The target is an IPExxxVDY family protein from Streptococcus.

Target sequence: MLGIELRIAINELVVIDRLLKLLDTSHQIDHSHFFYRNVDMDYSETINWKEYFSTPATGYLHLKRIFLGEYIEDAIIIISGNEDKVDFIIEFQAESLTNKEIKNIKNFILESDMSISDKDIEVFYEEY

Starting minibinder sequence: MKTMDKYTFKDGGNKIDLYIIRFYDENGKLVKVFVVARYFSADGDFFSLAEEIPADPGADERIPKFLERFLRRLRRR

The predicted pose of the binder on its target:
């Protein structure tokens, strides 16, 4: 089974909440782990991202579905970083993707008016 | 109830921290495991992945497999 990971470099922390809204994550969070200073917490809409990433931190969301131009079930979002850089990572399972399908997913994110450029998005394939 | 174990692996100024967090119900039965791997390079780069592992007989084998996936991802950066 082939998995896909989209890694988005976050240039402004406000983009994190905008991405969560774009992906239609509200009411879809099944499990969450927001690891901060050796304490595991649940996701909260009131998280202060500047404080959260003032030290190395790793957040994890398991979502029943997300929207990437179409609905994708059983997706994982990892938000991790430090003061210098933050990555927003989307993982989901796919049988195969054509170049057109990958381009559509990237365009959905790029067209969202969040100051994300193509160079900020990396795509990885994982067999598992 | 939760427990946490931390393991640190160092090589040439690079570091990987591995956190294993185990979740137990009120009867002391393991419910799930959450694993976090964090890479700190000598020149200040950072990379992290995490995985939630359900508590079943194969859970112990999934932690090494998670590390293998983490190292593959790290190598491809």

All structures and binding outcomes here are computed predictions, and none comes from an experiment.

## Positions 33 and 51

Should we worry that changing the binder's valine 33 to isoleucine and glutamate 51 to arginine might wreck binding? No, the pair is predicted to enhance it. This variant replaces the starting design as the reference, the best design so far, on which new mutations are made and judged.

Neither residue at position 33 keeps a hold on the target. Glu51 only grazes target Tyr60, and Arg51 grazes Tyr128 as well. Elsewhere, binder Lys32 gains a hydrogen bond to target His33, and binder Arg38 trades contact with target Ala57 for a hydrogen bond to the Pro56 backbone. The benefit may be indirect, and neither mutation can claim it alone.

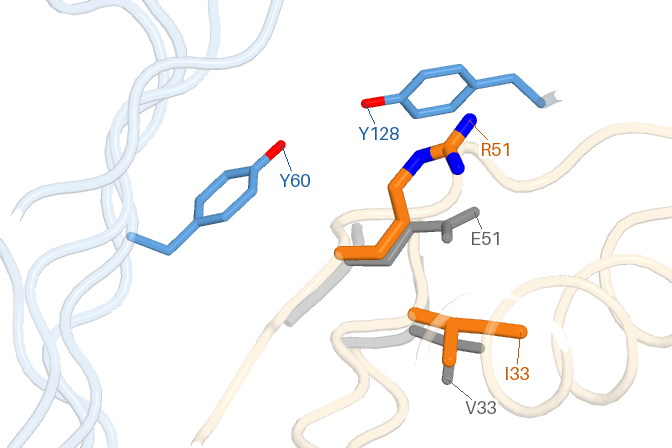
Glutamate 51 to arginine and valine 33 to isoleucine, with old side chains gray, new ones orange, and target Tyr60 and Tyr128 blue. Throughout, dashed lines are the polar contacts of just the one model drawn; the text follows the consensus of the predictions, so the two can differ.

## Position 50

Can you tell whether alanine 50 to arginine damages the interface? Yes, predicted binding suffers badly.

Ala50, on the binder's fourth strand, rests against target Tyr60. The arginine cannot be placed reliably, so its contacts are unknown, but a space that suits a methyl group plausibly has no room for a long, charged chain.

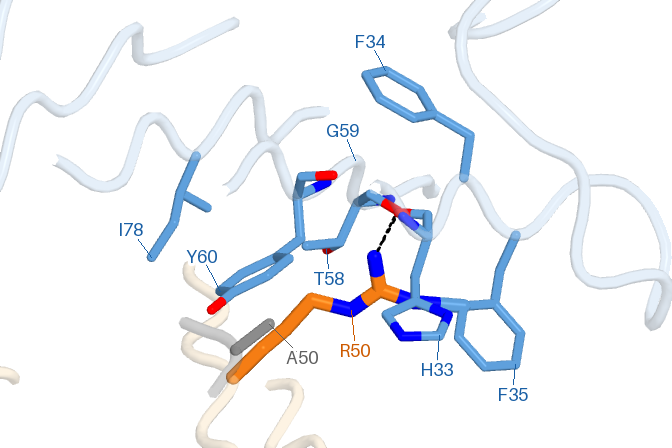
Alanine 50 to arginine, with target residues including His33, Phe35, Thr58, Tyr60 and Ile78.

## Positions 46 and 49

If the binder carried phenylalanine 46 to histidine and leucine 49 to valine, would binding get stronger? No, it is predicted to weaken sharply instead.

On the fourth strand, Phe46 lies against target Pro56, Gly81 and Asn82, while histidine keeps only Gly81. Leu49 brushes target Glu5, Thr58, Ile78, Ile89 and Glu91, and valine just skims Arg7 and Ile78. Binder Met4 and Arg38 also lose touch with target Phe35. The smaller side chains probably cover the surface less well, though their effects cannot be separated.

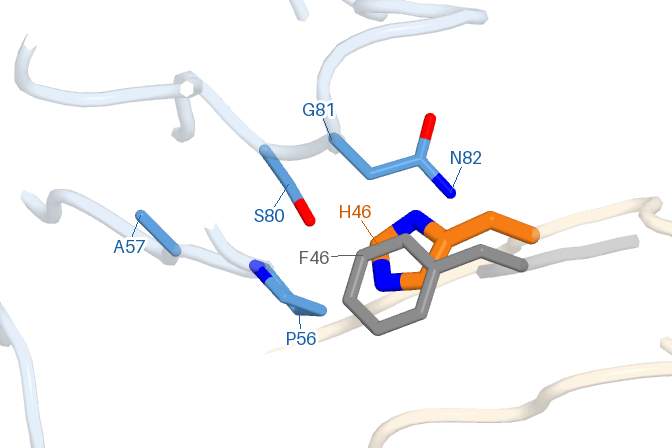
Phenylalanine 46 to histidine, with target Pro56, Ala57, Ser80, Gly81 and Asn82.

## Position 23

Is phenylalanine 23 to tyrosine likely to hurt the interaction? No, it is actually expected to help, and this variant becomes the reference.

Phe23, on the binder's second strand, sits against target His33. Tyrosine preserves that contact and adds hydrogen bonds to target His33 and Asp40. Its hydroxyl seems to suit these polar neighbors, even though binder Lys2 loses its salt bridge to Asp40 and binder Lys32 its hydrogen bond to His33.

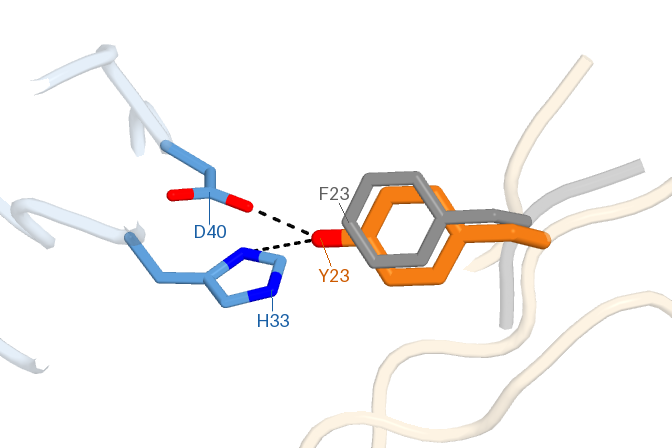
Phenylalanine 23 to tyrosine, with target His33 and Asp40.

## Position 48

Would the serine 48 to glutamine variant bind less well than the reference? Yes, less well, according to the prediction.

Ser48, on the fourth strand, hydrogen bonds to target Thr58 and, through its backbone, to Ser80. Glutamine keeps the Thr58 bond and reaches the target's Ala57 backbone, but merely leans on Ser80. Binder Ala50 and Arg51 lose their packing with target Tyr60 and Ile76, suggesting that the longer chain disturbs how the strand sits.

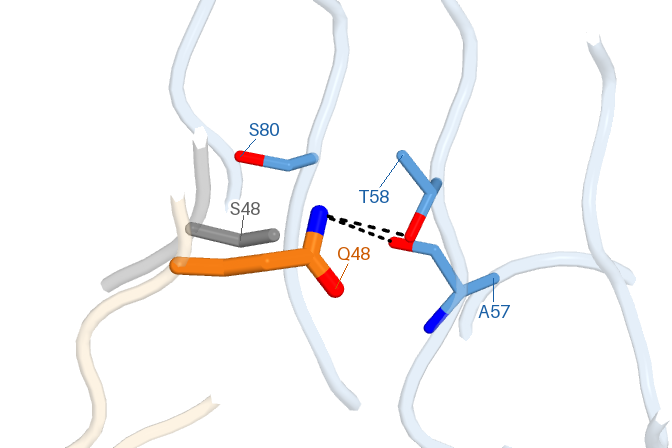
Serine 48 to glutamine, with target Ala57, Thr58 and Ser80.

## Positions 36 and 73

Is there reason to fear for binding with valine 36 to tyrosine and arginine 73 to alanine? Yes, it is predicted to worsen greatly.

On the third strand, Val36 touches target Thr58, whereas tyrosine meets Phe35. On the helix, Arg73 forms salt bridges with target Glu5 and Glu126, whereas alanine only grazes Arg7. Binder Arg38 also loses its hydrogen bond to Thr58. Lost charge pairing, added bulk or both could be responsible.

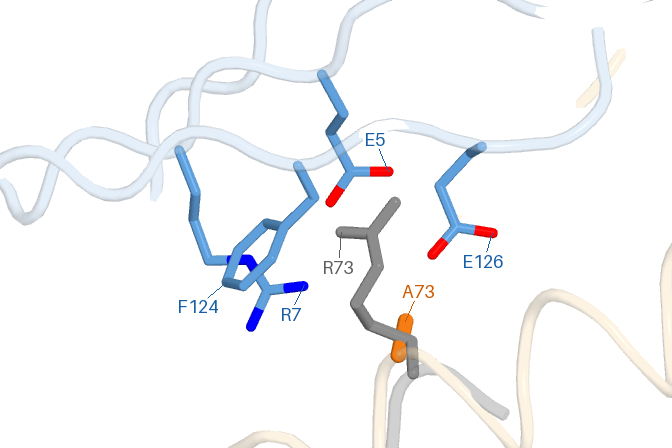
Arginine 73 to alanine, with target Glu5, Arg7, Phe124 and Glu126.

## Position 34

Does changing the binder's phenylalanine 34 to serine damage the interface? Yes, modelled binding suffers.

This third-strand ring nestles against target His33 and Tyr60. Serine offers a hydrogen bond to His33 but gives up the packing, and binder Arg73 loses its salt bridge to target Glu5. A small polar group appears to be a poor substitute for a broad surface against these rings.

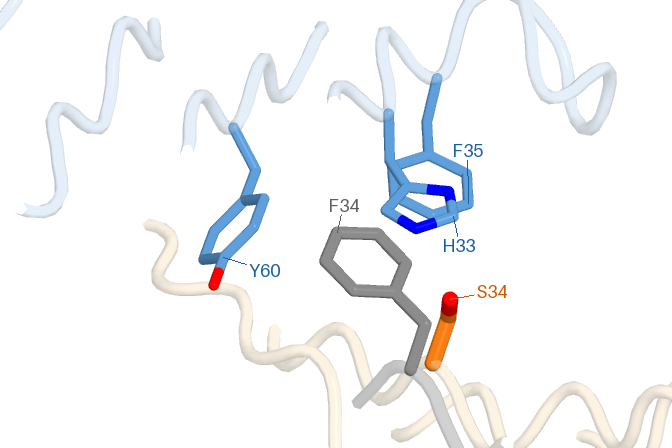
Phenylalanine 34 to serine, with target His33, Phe35 and Tyr60.

## Position 73

With arginine 73 to histidine, would the binder hold its target more tightly? No, its predicted grip is far weaker.

Histidine still touches target Glu5 and hydrogen bonds to it, but the salt bridges to Glu5 and Glu126 disappear. The backbone of binder Phe46 also loses a hydrogen bond to target Lys85. Histidine is shorter and mostly neutral, so this lone mutation suggests that the acidic patch needs arginine's reach and charge.

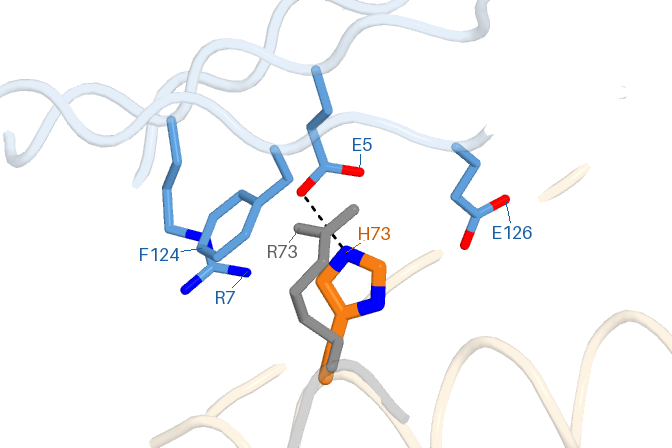
Arginine 73 to histidine, with target Glu5, Arg7, Phe124 and Glu126.

## Glutamine at position 51

Would the arginine 51 to glutamine variant bind more weakly than the reference? Yes, it is computed to bind less well.

In the current reference, Arg51 lies along target Ile76 and forms a salt bridge with Glu91. Glutamine only brushes target Tyr60, and the backbone bond from binder Phe46 to target Lys85 is again lost. Either the local loss or the more distant one might account for the decline.

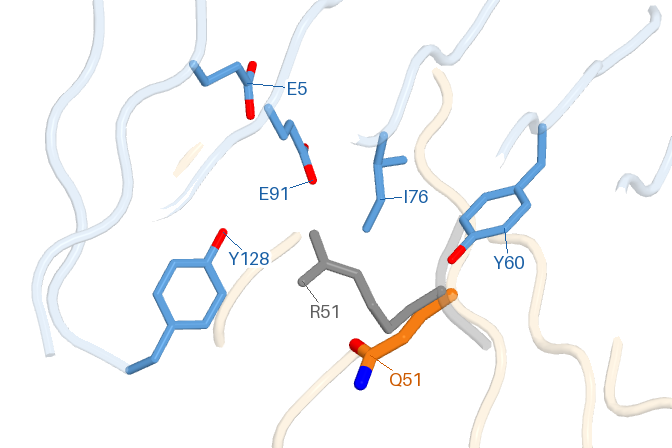
Arginine 51 to glutamine, with target Glu5, Tyr60, Ile76, Glu91 and Tyr128.

## Position 38

Would you expect arginine 38 to glutamine to hurt the interaction? No, it is predicted to help, and the mutation is carried into the reference.

Arg38, on the third strand, contacts target Phe35 and Ala57 and hydrogen bonds to Thr58. Glutamine keeps only the hydrogen bond, while binder Phe47 gains contact with target Ile89 and binder Arg77 pairs with target Glu5. A shorter, neutral side chain may let the rest of the binder settle more favorably.

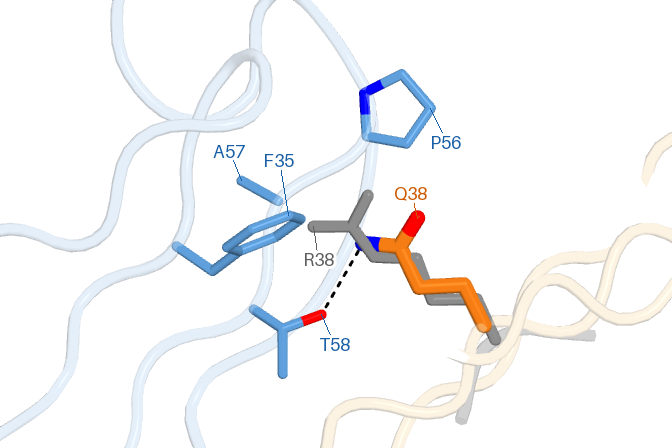
Arginine 38 to glutamine, with target Phe35, Pro56, Ala57 and Thr58.

## Positions 23 and 51

Should tyrosine 23 to phenylalanine, together with arginine 51 to methionine, make us worry about binding? No, the pair seems to leave predicted binding alone, and the reference stays as it is.

Phe23 still meets target His33 but cannot hydrogen bond to Asp40. Met51 gives up target Ile76 and Glu91 for a light touch on Tyr60. New links from binder Lys2 to target Asp40 and from binder Tyr19 to target Asn38 may compensate.

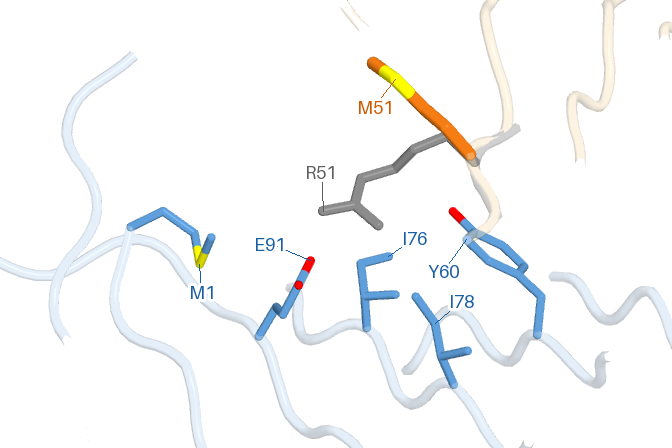
Arginine 51 to methionine, with target Met1, Tyr60, Ile76, Ile78 and Glu91.

## Position 21

Can you say whether isoleucine 21 to leucine harms the interface? No, binding is expected to hold about level, so the reference keeps isoleucine.

Both side chains reach from the second strand to target Phe35. They are equally large and similarly hydrophobic, and the contact apparently tolerates either branching pattern.

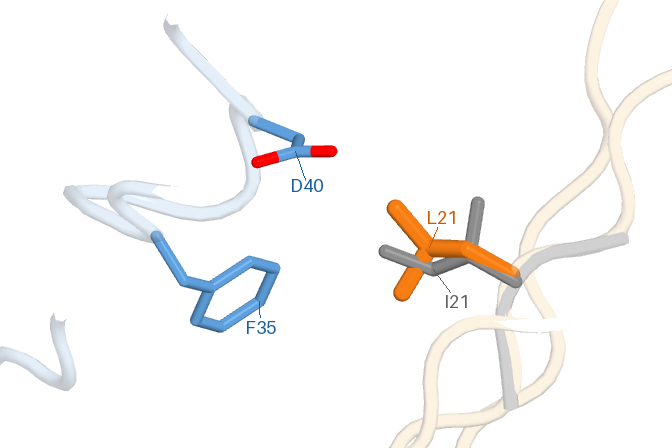
Isoleucine 21 to leucine, with target Phe35 and Asp40.

## Position 72

If the binder carried arginine 72 to asparagine, would binding strengthen? No, it is predicted to stay about the same, and the mutation is not kept.

Arg72, on the helix, forms a salt bridge with target Glu126, while asparagine finds no lasting partner. That bridge may be dispensable because binder Arg73 also pairs with Glu126.

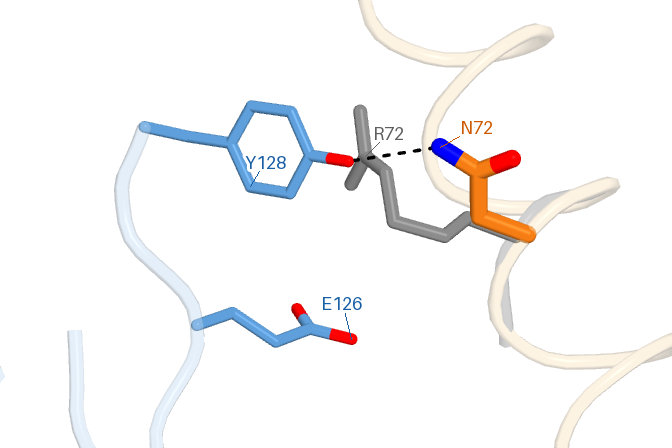
Arginine 72 to asparagine, with target Glu126 and Tyr128.

## Position 40

Is phenylalanine 40 to leucine likely to impair the interaction? No, the modelled interaction stays much the same, and the reference is unchanged.

Phe40, on the third strand, rests on target Pro56, whereas leucine only skims Asn82. Binder Phe46 also covers Pro56 and now gains contact with target Lys85, which may cushion the loss.

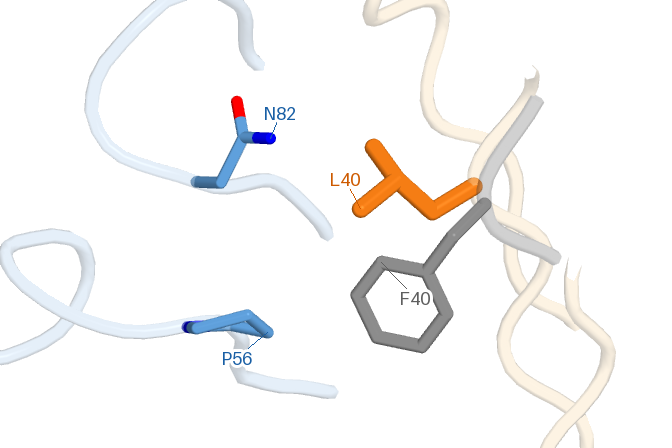
Phenylalanine 40 to leucine, with target Pro56 and Asn82.

## Glutamate at position 51

Would the arginine 51 to glutamate variant bind less well than the reference? No, it is predicted to bind about as well, and arginine stays.

Restoring the starting residue removes the contact with target Ile76 and the salt bridge to Glu91, leaving a faint touch on Tyr60. Since even a charge reversal is tolerated, that bridge seems unnecessary here. The local contacts do not explain why glutamine fares worse, although its reference still has Arg38.

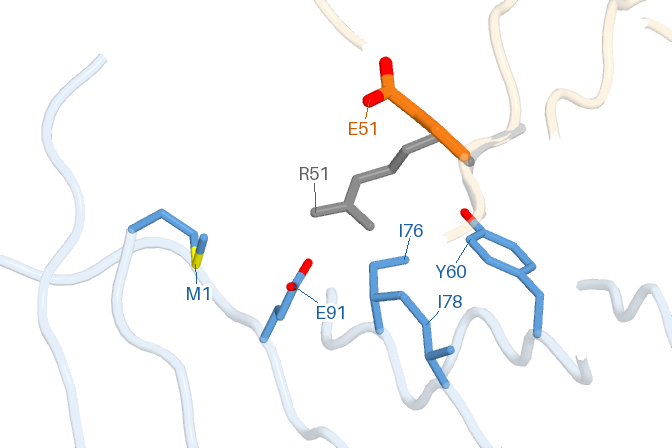
Arginine 51 to glutamate, with target Met1, Tyr60, Ile76, Ile78 and Glu91.

## Position 76

Need we worry that arginine 76 to glutamine might spoil binding? No, predicted binding hardly moves, and the reference is retained.

Arg76, on the helix, pairs with target Glu122 and lies against Phe124. Glutamine keeps neither contact, so they seem to contribute little, perhaps because water competes well for an exposed charge pair.

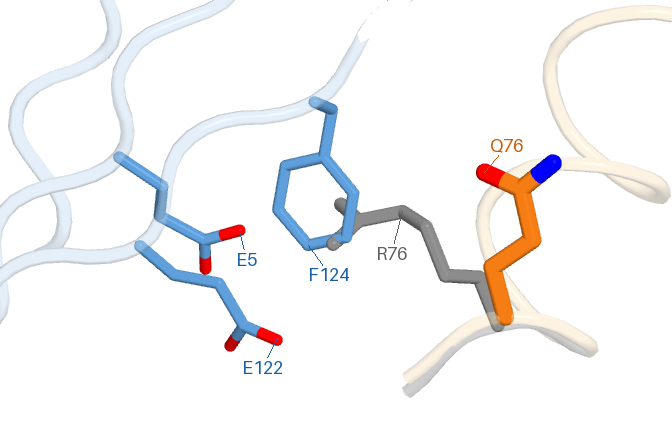
Arginine 76 to glutamine, with target Glu5, Glu122 and Phe124.

## What the target wants

The best design overall carries phenylalanine 23 to tyrosine, valine 33 to isoleucine, arginine 38 to glutamine and glutamate 51 to arginine. It is predicted to bind far better than the starting design, and its interface is modelled with confidence.

Final sequence: MKTMDKYTFKDGGNKIDLYIIRYYDENGKLVKIFVVAQYFSADGDFFSLAREIPADPGADERIPKFLERFLRRLRRR

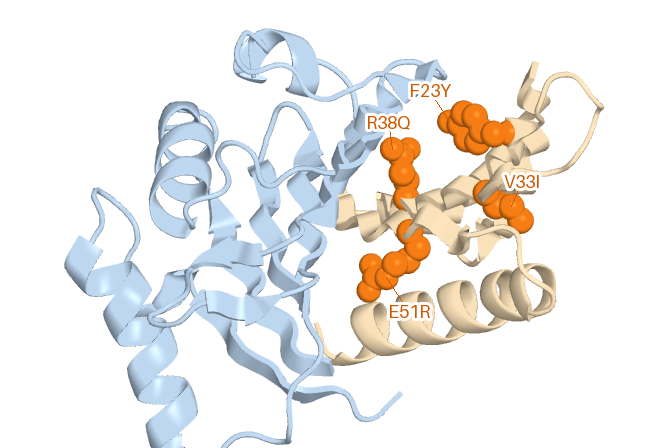
The whole final complex, with the target pale blue, the binder pale orange and the side chains that differ from the start as orange spheres.

The predictions favor aromatic binder residues against the target's rings: Phe34 beside target His33 and Tyr60, and Tyr23 beside target His33 and Asp40. The Tyr23 hydroxyl helps when added alone, though its removal is tolerated alongside Met51. Toward target Thr58, they favor neutral hydrogen bonding groups of suitable length, glutamine at binder position 38 and serine at 48. Position 50 does best staying small against target Tyr60, and position 73 appears to need a long, positive side chain for target Glu5 and Glu126.

Binder positions 21, 40, 72 and 76 accept the substitutions tried, and position 51 gives mixed results, so a modelled salt bridge is not always an important one. The predictions argue against longer side chains at 48 or 50, removing the ring at 34, and losing the arginine at 73. They also favor keeping Val36, Phe46 and Leu49, although that evidence comes only from paired mutations.